The target is a bacterial ketosteroid isomerase.

Target sequence: MTDATDVVRAHYGRMASGDVPGALATLSPDVEWVEAAGFPYAGTYHGPEAVVENVFARIGAEWDGFKVVPDVIVGDGDVVAALGWYSGTYKATGKAFEARYVHWFTVTGGRISRFEQVTDTSVIAAALS

Starting nanobody, numbered sequentially along the chain: QVQLVESGGGLVQAGGSLRLSCAASGIIVGYFLMAWYRQDPGKQRALVARIHVLDKTKYDDSVKGRFTISRDNAKNTVHLQMNSLKPEDTAVYYCNALALVFGDNYWGQGTQVTVSS

Backbone model:
Amino acid sequence: MTDATDVVRAHYGRMASGDVPGALATLSPDVEWVEAAGFPYAGTYHGPEAVVENVFARIGAEWDGFKVVPDVIVGDGDVVAALGWYSGTYKATGKAFEARYVHWFTVTGGRISRFEQVTDTSVIAAALS
Amino acid sequence: QVQLVESGGGLVQAGGSLRLSCAASGIIVGYFLMAWYRQDPGKQRALVARIHVLDKTKYDDSVKGRFTISRDNAKNTVHLQMNSLKPEDTAVYYCNALALVFGDNYWGQGTQVTVSS
Repeated sequence: MTDATDVVRAHYGRMASGDVPGALATLSPDVEWVEAAGFPYAGTYHGPEAVVENVFARIGAEWDGFKVVPDVIVGDGDVVAALGWYSGTYKATGKAFEARYVHWFTVTGGRISRFEQVTDTSVIAAALS
Repeated sequence: QVQLVESGGGLVQAGGSLRLSCAASGIIVGYFLMAWYRQDPGKQRALVARIHVLDKTKYDDSVKGRFTISRDNAKNTVHLQMNSLKPEDTAVYYCNALALVFGDNYWGQGTQVTVSS
């Protein structure tokens, strides 16, 4: 039985190495992916393709040096919380930001079935304009 | 250093076919959102076809059923099969690689496609 924190660590590690197909393989086909209200990509997205199109591709197009750096990962059963830092520079304004995040995961059947972002959206919004 | 090199363009009569190729170095095409864009004189580049890292595709309505985008991860290439070509398909076609979260947006030099009536 794969530990839920191992699945989440694999997701982060594959994203950090640029192995996006490998990172997407950690997601359930029916994953529910929630981007925080007030984040530029706010919404609920279903399935890995929607996550790529509505979140990953937009970050790649619009930000320079975007980083997602987890520093504490804790799990209890199927639930995982990751505390970390976002940083980056918004291309259109040239403004940099740094914001604390919590990512909340549910792992079902060895794959991430739910992701929810909690972050300081006011800090991020200040970079947009 | 990242390079995207297009080939396969040229002059073709209406109703004919061309196969565009994009050879990539410095990136792994399977890790990027790969696309073909076209540019008409005086206009912005417009999406023609896109292939997702999970092999889902998207096409401009004007080319659906006629054009097919594909990716060969082993050769690190992306292709655009252009069938049933029309004079209005005449444009410069560009290969594009868009990073997912980390990295940059890369463009090729373009390849001319000219469809004579």

All structures and binding changes here are computed predictions, and none has been measured.

## Position 102 to arginine

The predicted effect of F102R is that binding gets weaker. In the starting design, Phe102 of CDR3 packs against the target's Met15, Phe66, Lys67 and Val68, while the arginine variant has no reliable pose. In this parent, giving up the ring's packing may cost more than arginine returns.

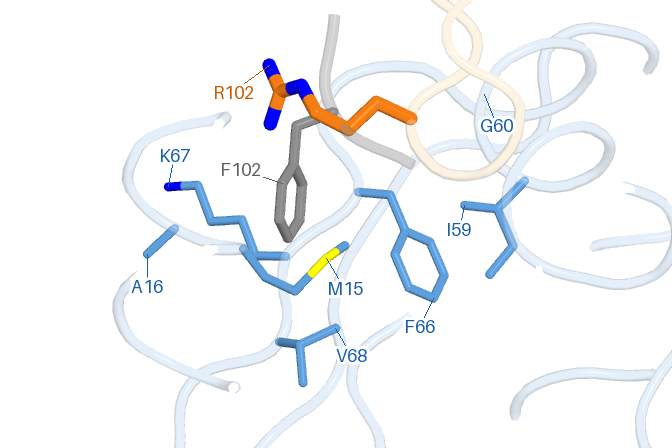
F102R laid onto the parent's pose near target Met15, Phe66, Lys67 and Val68, with the old side chain gray, the new one orange and target residues blue. Each close-up shows one of several predicted models, with close polar atoms joined by dashes; the text counts only contacts that most of the models share.

## Position 100 to methionine

Judged against the parent, L100M is predicted to diminish binding. Leu100 in CDR3 rests on a nonpolar patch formed by the target's Val20, Val52, Phe56 and Ala57. Methionine cannot be placed with confidence; it is also hydrophobic, but its longer, more flexible chain may fit less well.

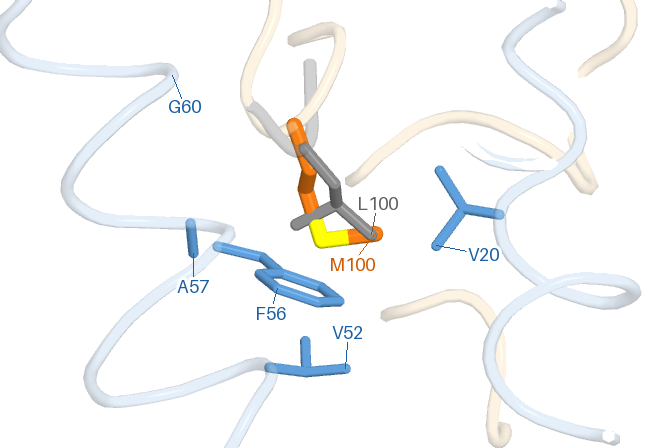
L100M beside target Val20, Val52, Phe56 and Ala57.

## Position 56 to aspartate

The K56D variant is expected to bind less avidly than the parent. Lys56 in CDR2 lies against the target's Glu49. The variant's pose is uncertain, but putting a negative charge next to that glutamate plausibly causes repulsion.

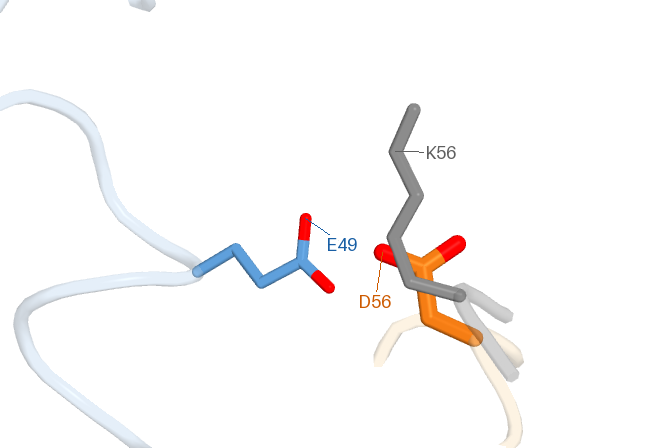
K56D beside target Glu49.

## Position 101 to leucine

Swapped into the parent, V101L is expected to impair binding. Val101 in CDR3 touches the target's Met15, Phe56 and Ile59 and forms a backbone-to-backbone hydrogen bond with Phe56. No dependable pose emerges for leucine, whose extra length may push those backbones apart.

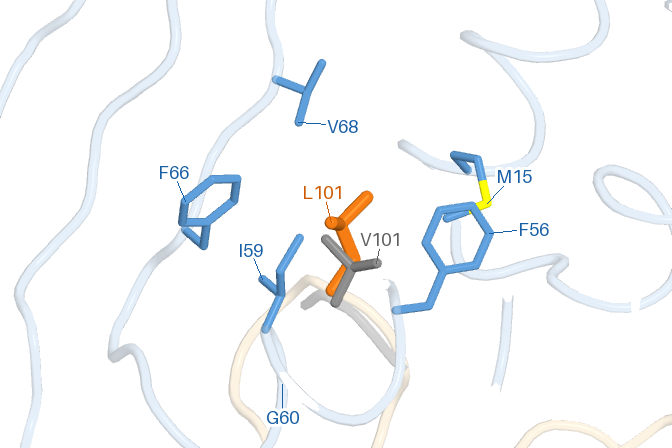
V101L among target Met15, Phe56 and Ile59.

## Position 54 to lysine

With L54K, predicted affinity falls. Leu54 in CDR2 sits on the target's Leu24 and Pro48, and the model cannot settle on a pose for the variant. A charged side chain probably suits this nonpolar spot poorly, even with the target's Glu49 nearby.

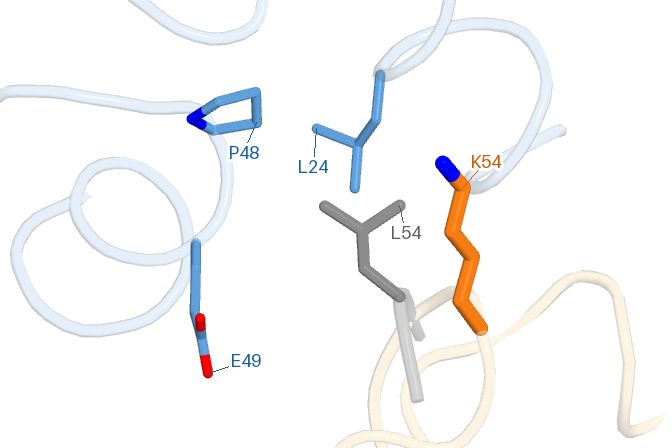
L54K near target Leu24, Pro48 and Glu49.

## Position 31 to alanine

The Y31A variant's computed affinity decreases. Tyr31 in CDR1 lies across the target's Gly18, Asp19 and Pro21. The variant's placement is unclear, but alanine presumably gives up that contact while offering no polar group in exchange.

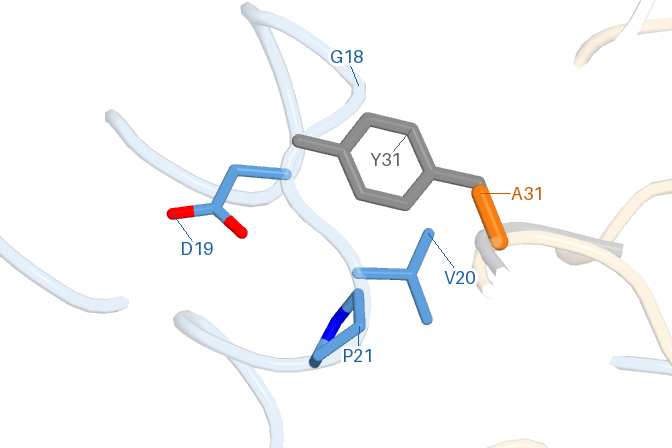
Y31A near target Gly18, Asp19 and Pro21.

## Position 54 to aspartate

L54D is predicted to weaken binding, and it leaves the pose unresolved. Like lysine, aspartate puts a charge where leucine meets the target's Leu24 and Pro48. That both charges fare worse suggests the loss of nonpolar packing matters, and the target's Glu49 may also repel aspartate.

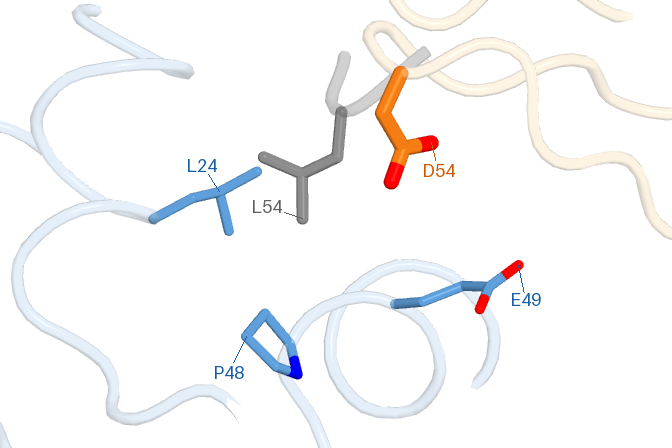
L54D near target Leu24, Pro48 and Glu49.

## Position 31 to asparagine

Compared with the parent, Y31N confers improved predicted binding, and it is carried forward. Tyrosine's contact with the target's Gly18, Asp19 and Pro21 gives way to a hydrogen bond from Asn31 to the Gly18 backbone. Since alanine does not help, the benefit probably comes from the amide rather than from smaller size alone.

CDR3 contacts shift too. The binder's Leu98 picks up target Gly60, Phe102 gains a backbone-to-backbone hydrogen bond with target Gly65, and Leu100 loses target Val20.

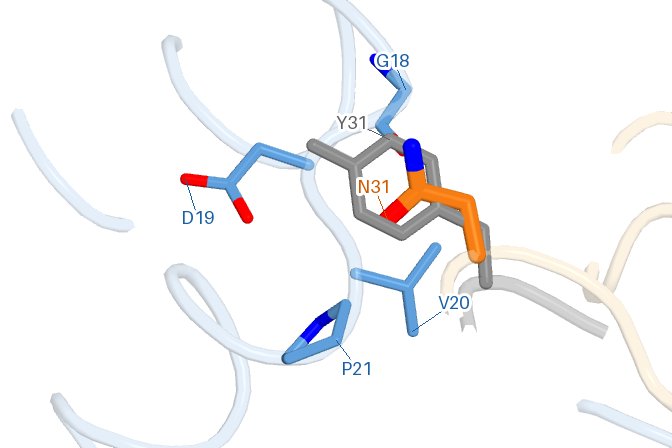
Y31N beside target Gly18, Asp19 and Pro21.

## Position 101 to tyrosine

The V101Y variant is expected to bind far less avidly than the new parent. Val101 there packs against the target's Met15 and Phe56 and keeps its backbone bond to Phe56, whereas tyrosine yields no trustworthy pose. Together with the leucine result, this points to a site with little room beyond valine.

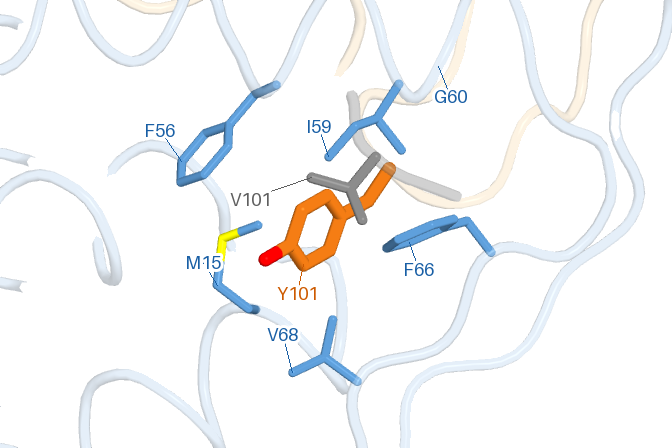
V101Y among target Met15, Phe56 and Ile59.

## Position 98 to tyrosine

Introduced into the parent, L98Y sharply impairs modelled binding. Leu98 in CDR3 lies against the target's Gly60 and Ala61, small residues that allow a close approach to their helix. The variant cannot be positioned reliably, perhaps because a rigid ring is too bulky for so close a fit.

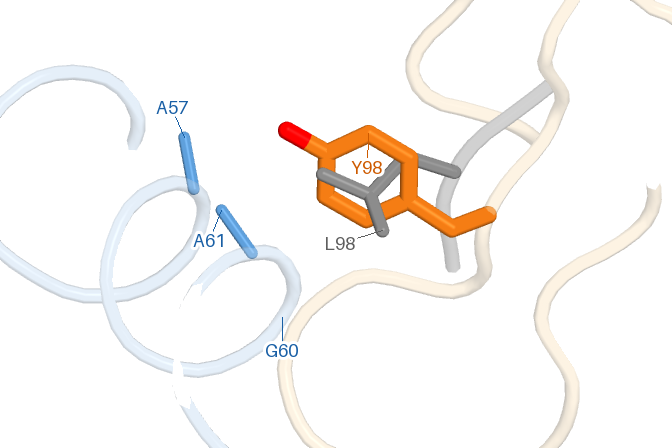
L98Y beside target Ala57, Gly60 and Ala61.

## Position 100 to isoleucine

When the binder takes on L100I, its predicted affinity falls. Isoleucine keeps leucine's contacts with the target's Val52, Phe56 and Ala57 and also reaches Val20, so the contacts do not explain the loss. With methionine also faring worse, leucine's particular shape may count for more than hydrophobicity alone.

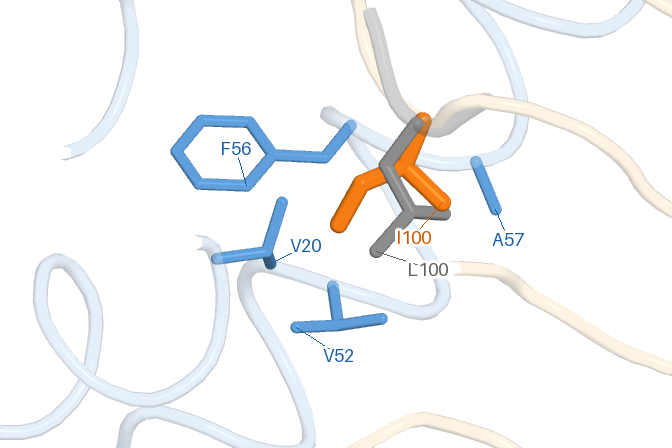
L100I beside target Val20, Val52, Phe56 and Ala57.

## Position 103 to leucine

The G103L variant's computed affinity drops steeply. Gly103 in CDR3 only grazes the target's Gly60, Trp63 and Lys91, and the leucine variant has no well-defined pose. There may be no space for a large side chain, or the loop may need a backbone shape that glycine adopts most easily.

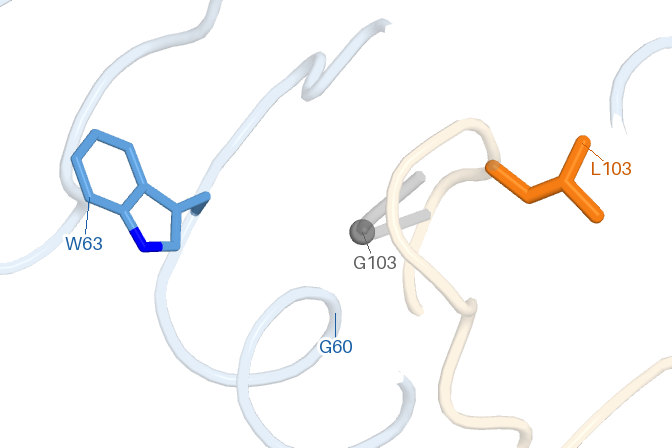
G103L laid onto the parent's pose near target Gly60 and Trp63.

## Position 54 to glycine

The predicted effect of L54G is that binding gets much weaker. Leu54 now contacts the target's Leu24, Pro48 and Glu49, and without its side chain the pose is in doubt. Glycine adds no charge, which supports the view that the packing itself matters, though it may also loosen CDR2.

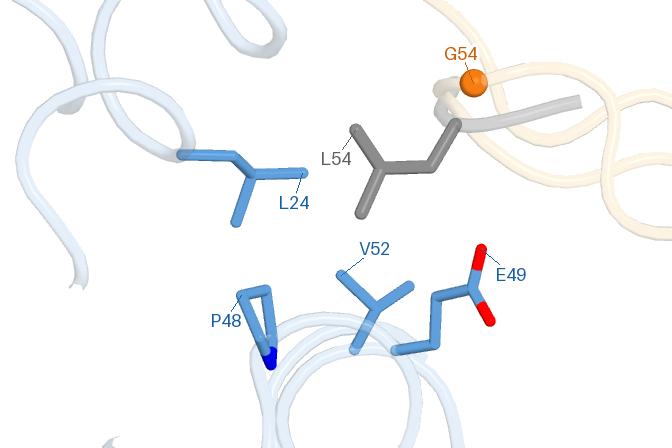
L54G near target Leu24, Pro48 and Glu49.

## Position 102 to arginine, with Asn31

Judged against the parent, F102R confers greatly improved predicted binding, and it joins Y31N in the new parent. Arg102 gives up phenylalanine's contact with the target's Met15 but keeps the backbone bond to Gly65, and the binder's Val101 gains contact with target Phe66.

The same replacement is unfavorable in the starting design, and the two backgrounds differ only by Y31N. With Asn31 present, the ring has already left the target's Phe66, Lys67 and Val68, and the position is held through its backbone, so there may be less to lose. The contacts do not account for the size of the gain.

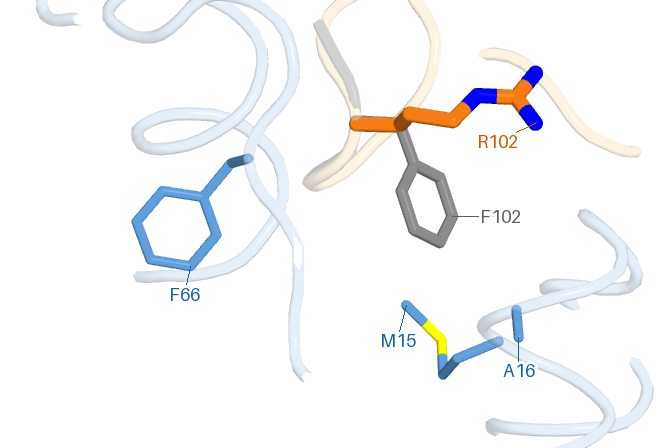
F102R near target Met15, Ala16 and Phe66.

## Position 54 to isoleucine

The L54I variant is expected to bind less avidly than the parent. Of leucine's contacts with the target's Leu24, Pro48 and Glu49, isoleucine keeps only Glu49. The binder's Lys56 gains a salt bridge to Glu49, but this apparently does not make up for the lost packing. Branching closer to the backbone may limit isoleucine's reach.

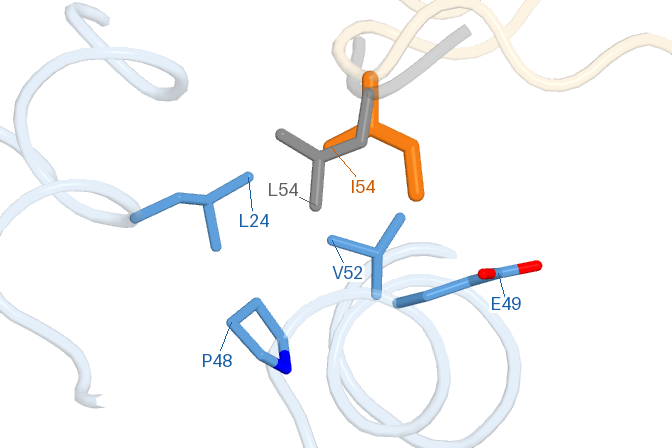
L54I near target Leu24, Pro48 and Glu49.

## Position 52 to asparagine

Swapped into the parent, H52N is predicted to boost binding, and it is kept. His52 in CDR2 packs against the target's Val52, which asparagine only brushes. Meanwhile, the binder's Lys56 moves its salt bridge from target Glu53 to Glu49. The smaller residue may let CDR2 settle more comfortably, but that bridge also appears with L54I and is not by itself a clear explanation.

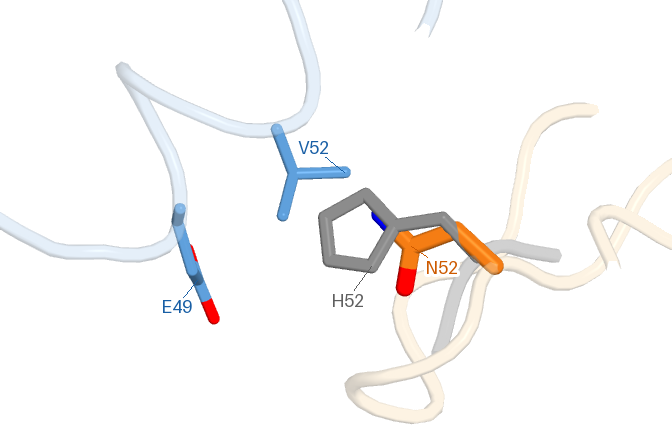
H52N near target Glu49 and Val52.

## What the target wants

The best design is Y31N+H52N+F102R. It has a confidently modelled interface and is predicted to bind far better than the starting nanobody.

Final sequence: QVQLVESGGGLVQAGGSLRLSCAASGIIVGNFLMAWYRQDPGKQRALVARINVLDKTKYDDSVKGRFTISRDNAKNTVHLQMNSLKPEDTAVYYCNALALVRGDNYWGQGTQVTVSS

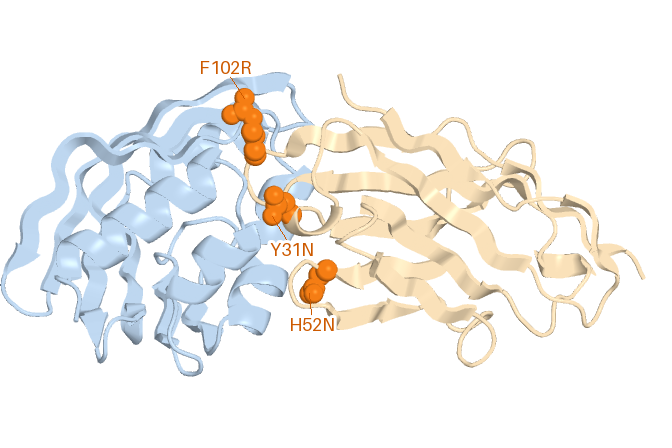
The whole final complex, with the target pale blue, the binder pale orange and the side chains that differ from the start as orange spheres.

The predictions favor a CDR3 that combines closely fitted aliphatic side chains with backbone hydrogen bonds. Leu98 covers the target's Gly60 and Ala61, and Leu100 covers its Phe56 and Ala57. Val101 sits among the target's Met15, Phe56, Ile59 and Phe66 and bonds to the Phe56 backbone. Arg102 pairs its backbone with those of target Gly65 and Phe66, and the Gly103 backbone bonds to target Lys91.

In CDR1, the predictions favor asparagine at 31, whose amide can bond to the backbone of target Gly18; arginine at 102 is favored only with Asn31 in place. In CDR2, they favor leucine at 54 against the target's Leu24 and Pro48, lysine at 56 opposite its Glu49, and asparagine over histidine at 52. The binder's Val53, which is untested, adds contact with target Val52.

The predictions argue against extra bulk at binder positions 98, 101 and 103, a charge or glycine at 54, an acid at 56 and alanine at 31. Even the conservative replacements tried at 54, 100 and 101 lower predicted binding, so these sites appear to need a specific shape as well as a nonpolar side chain.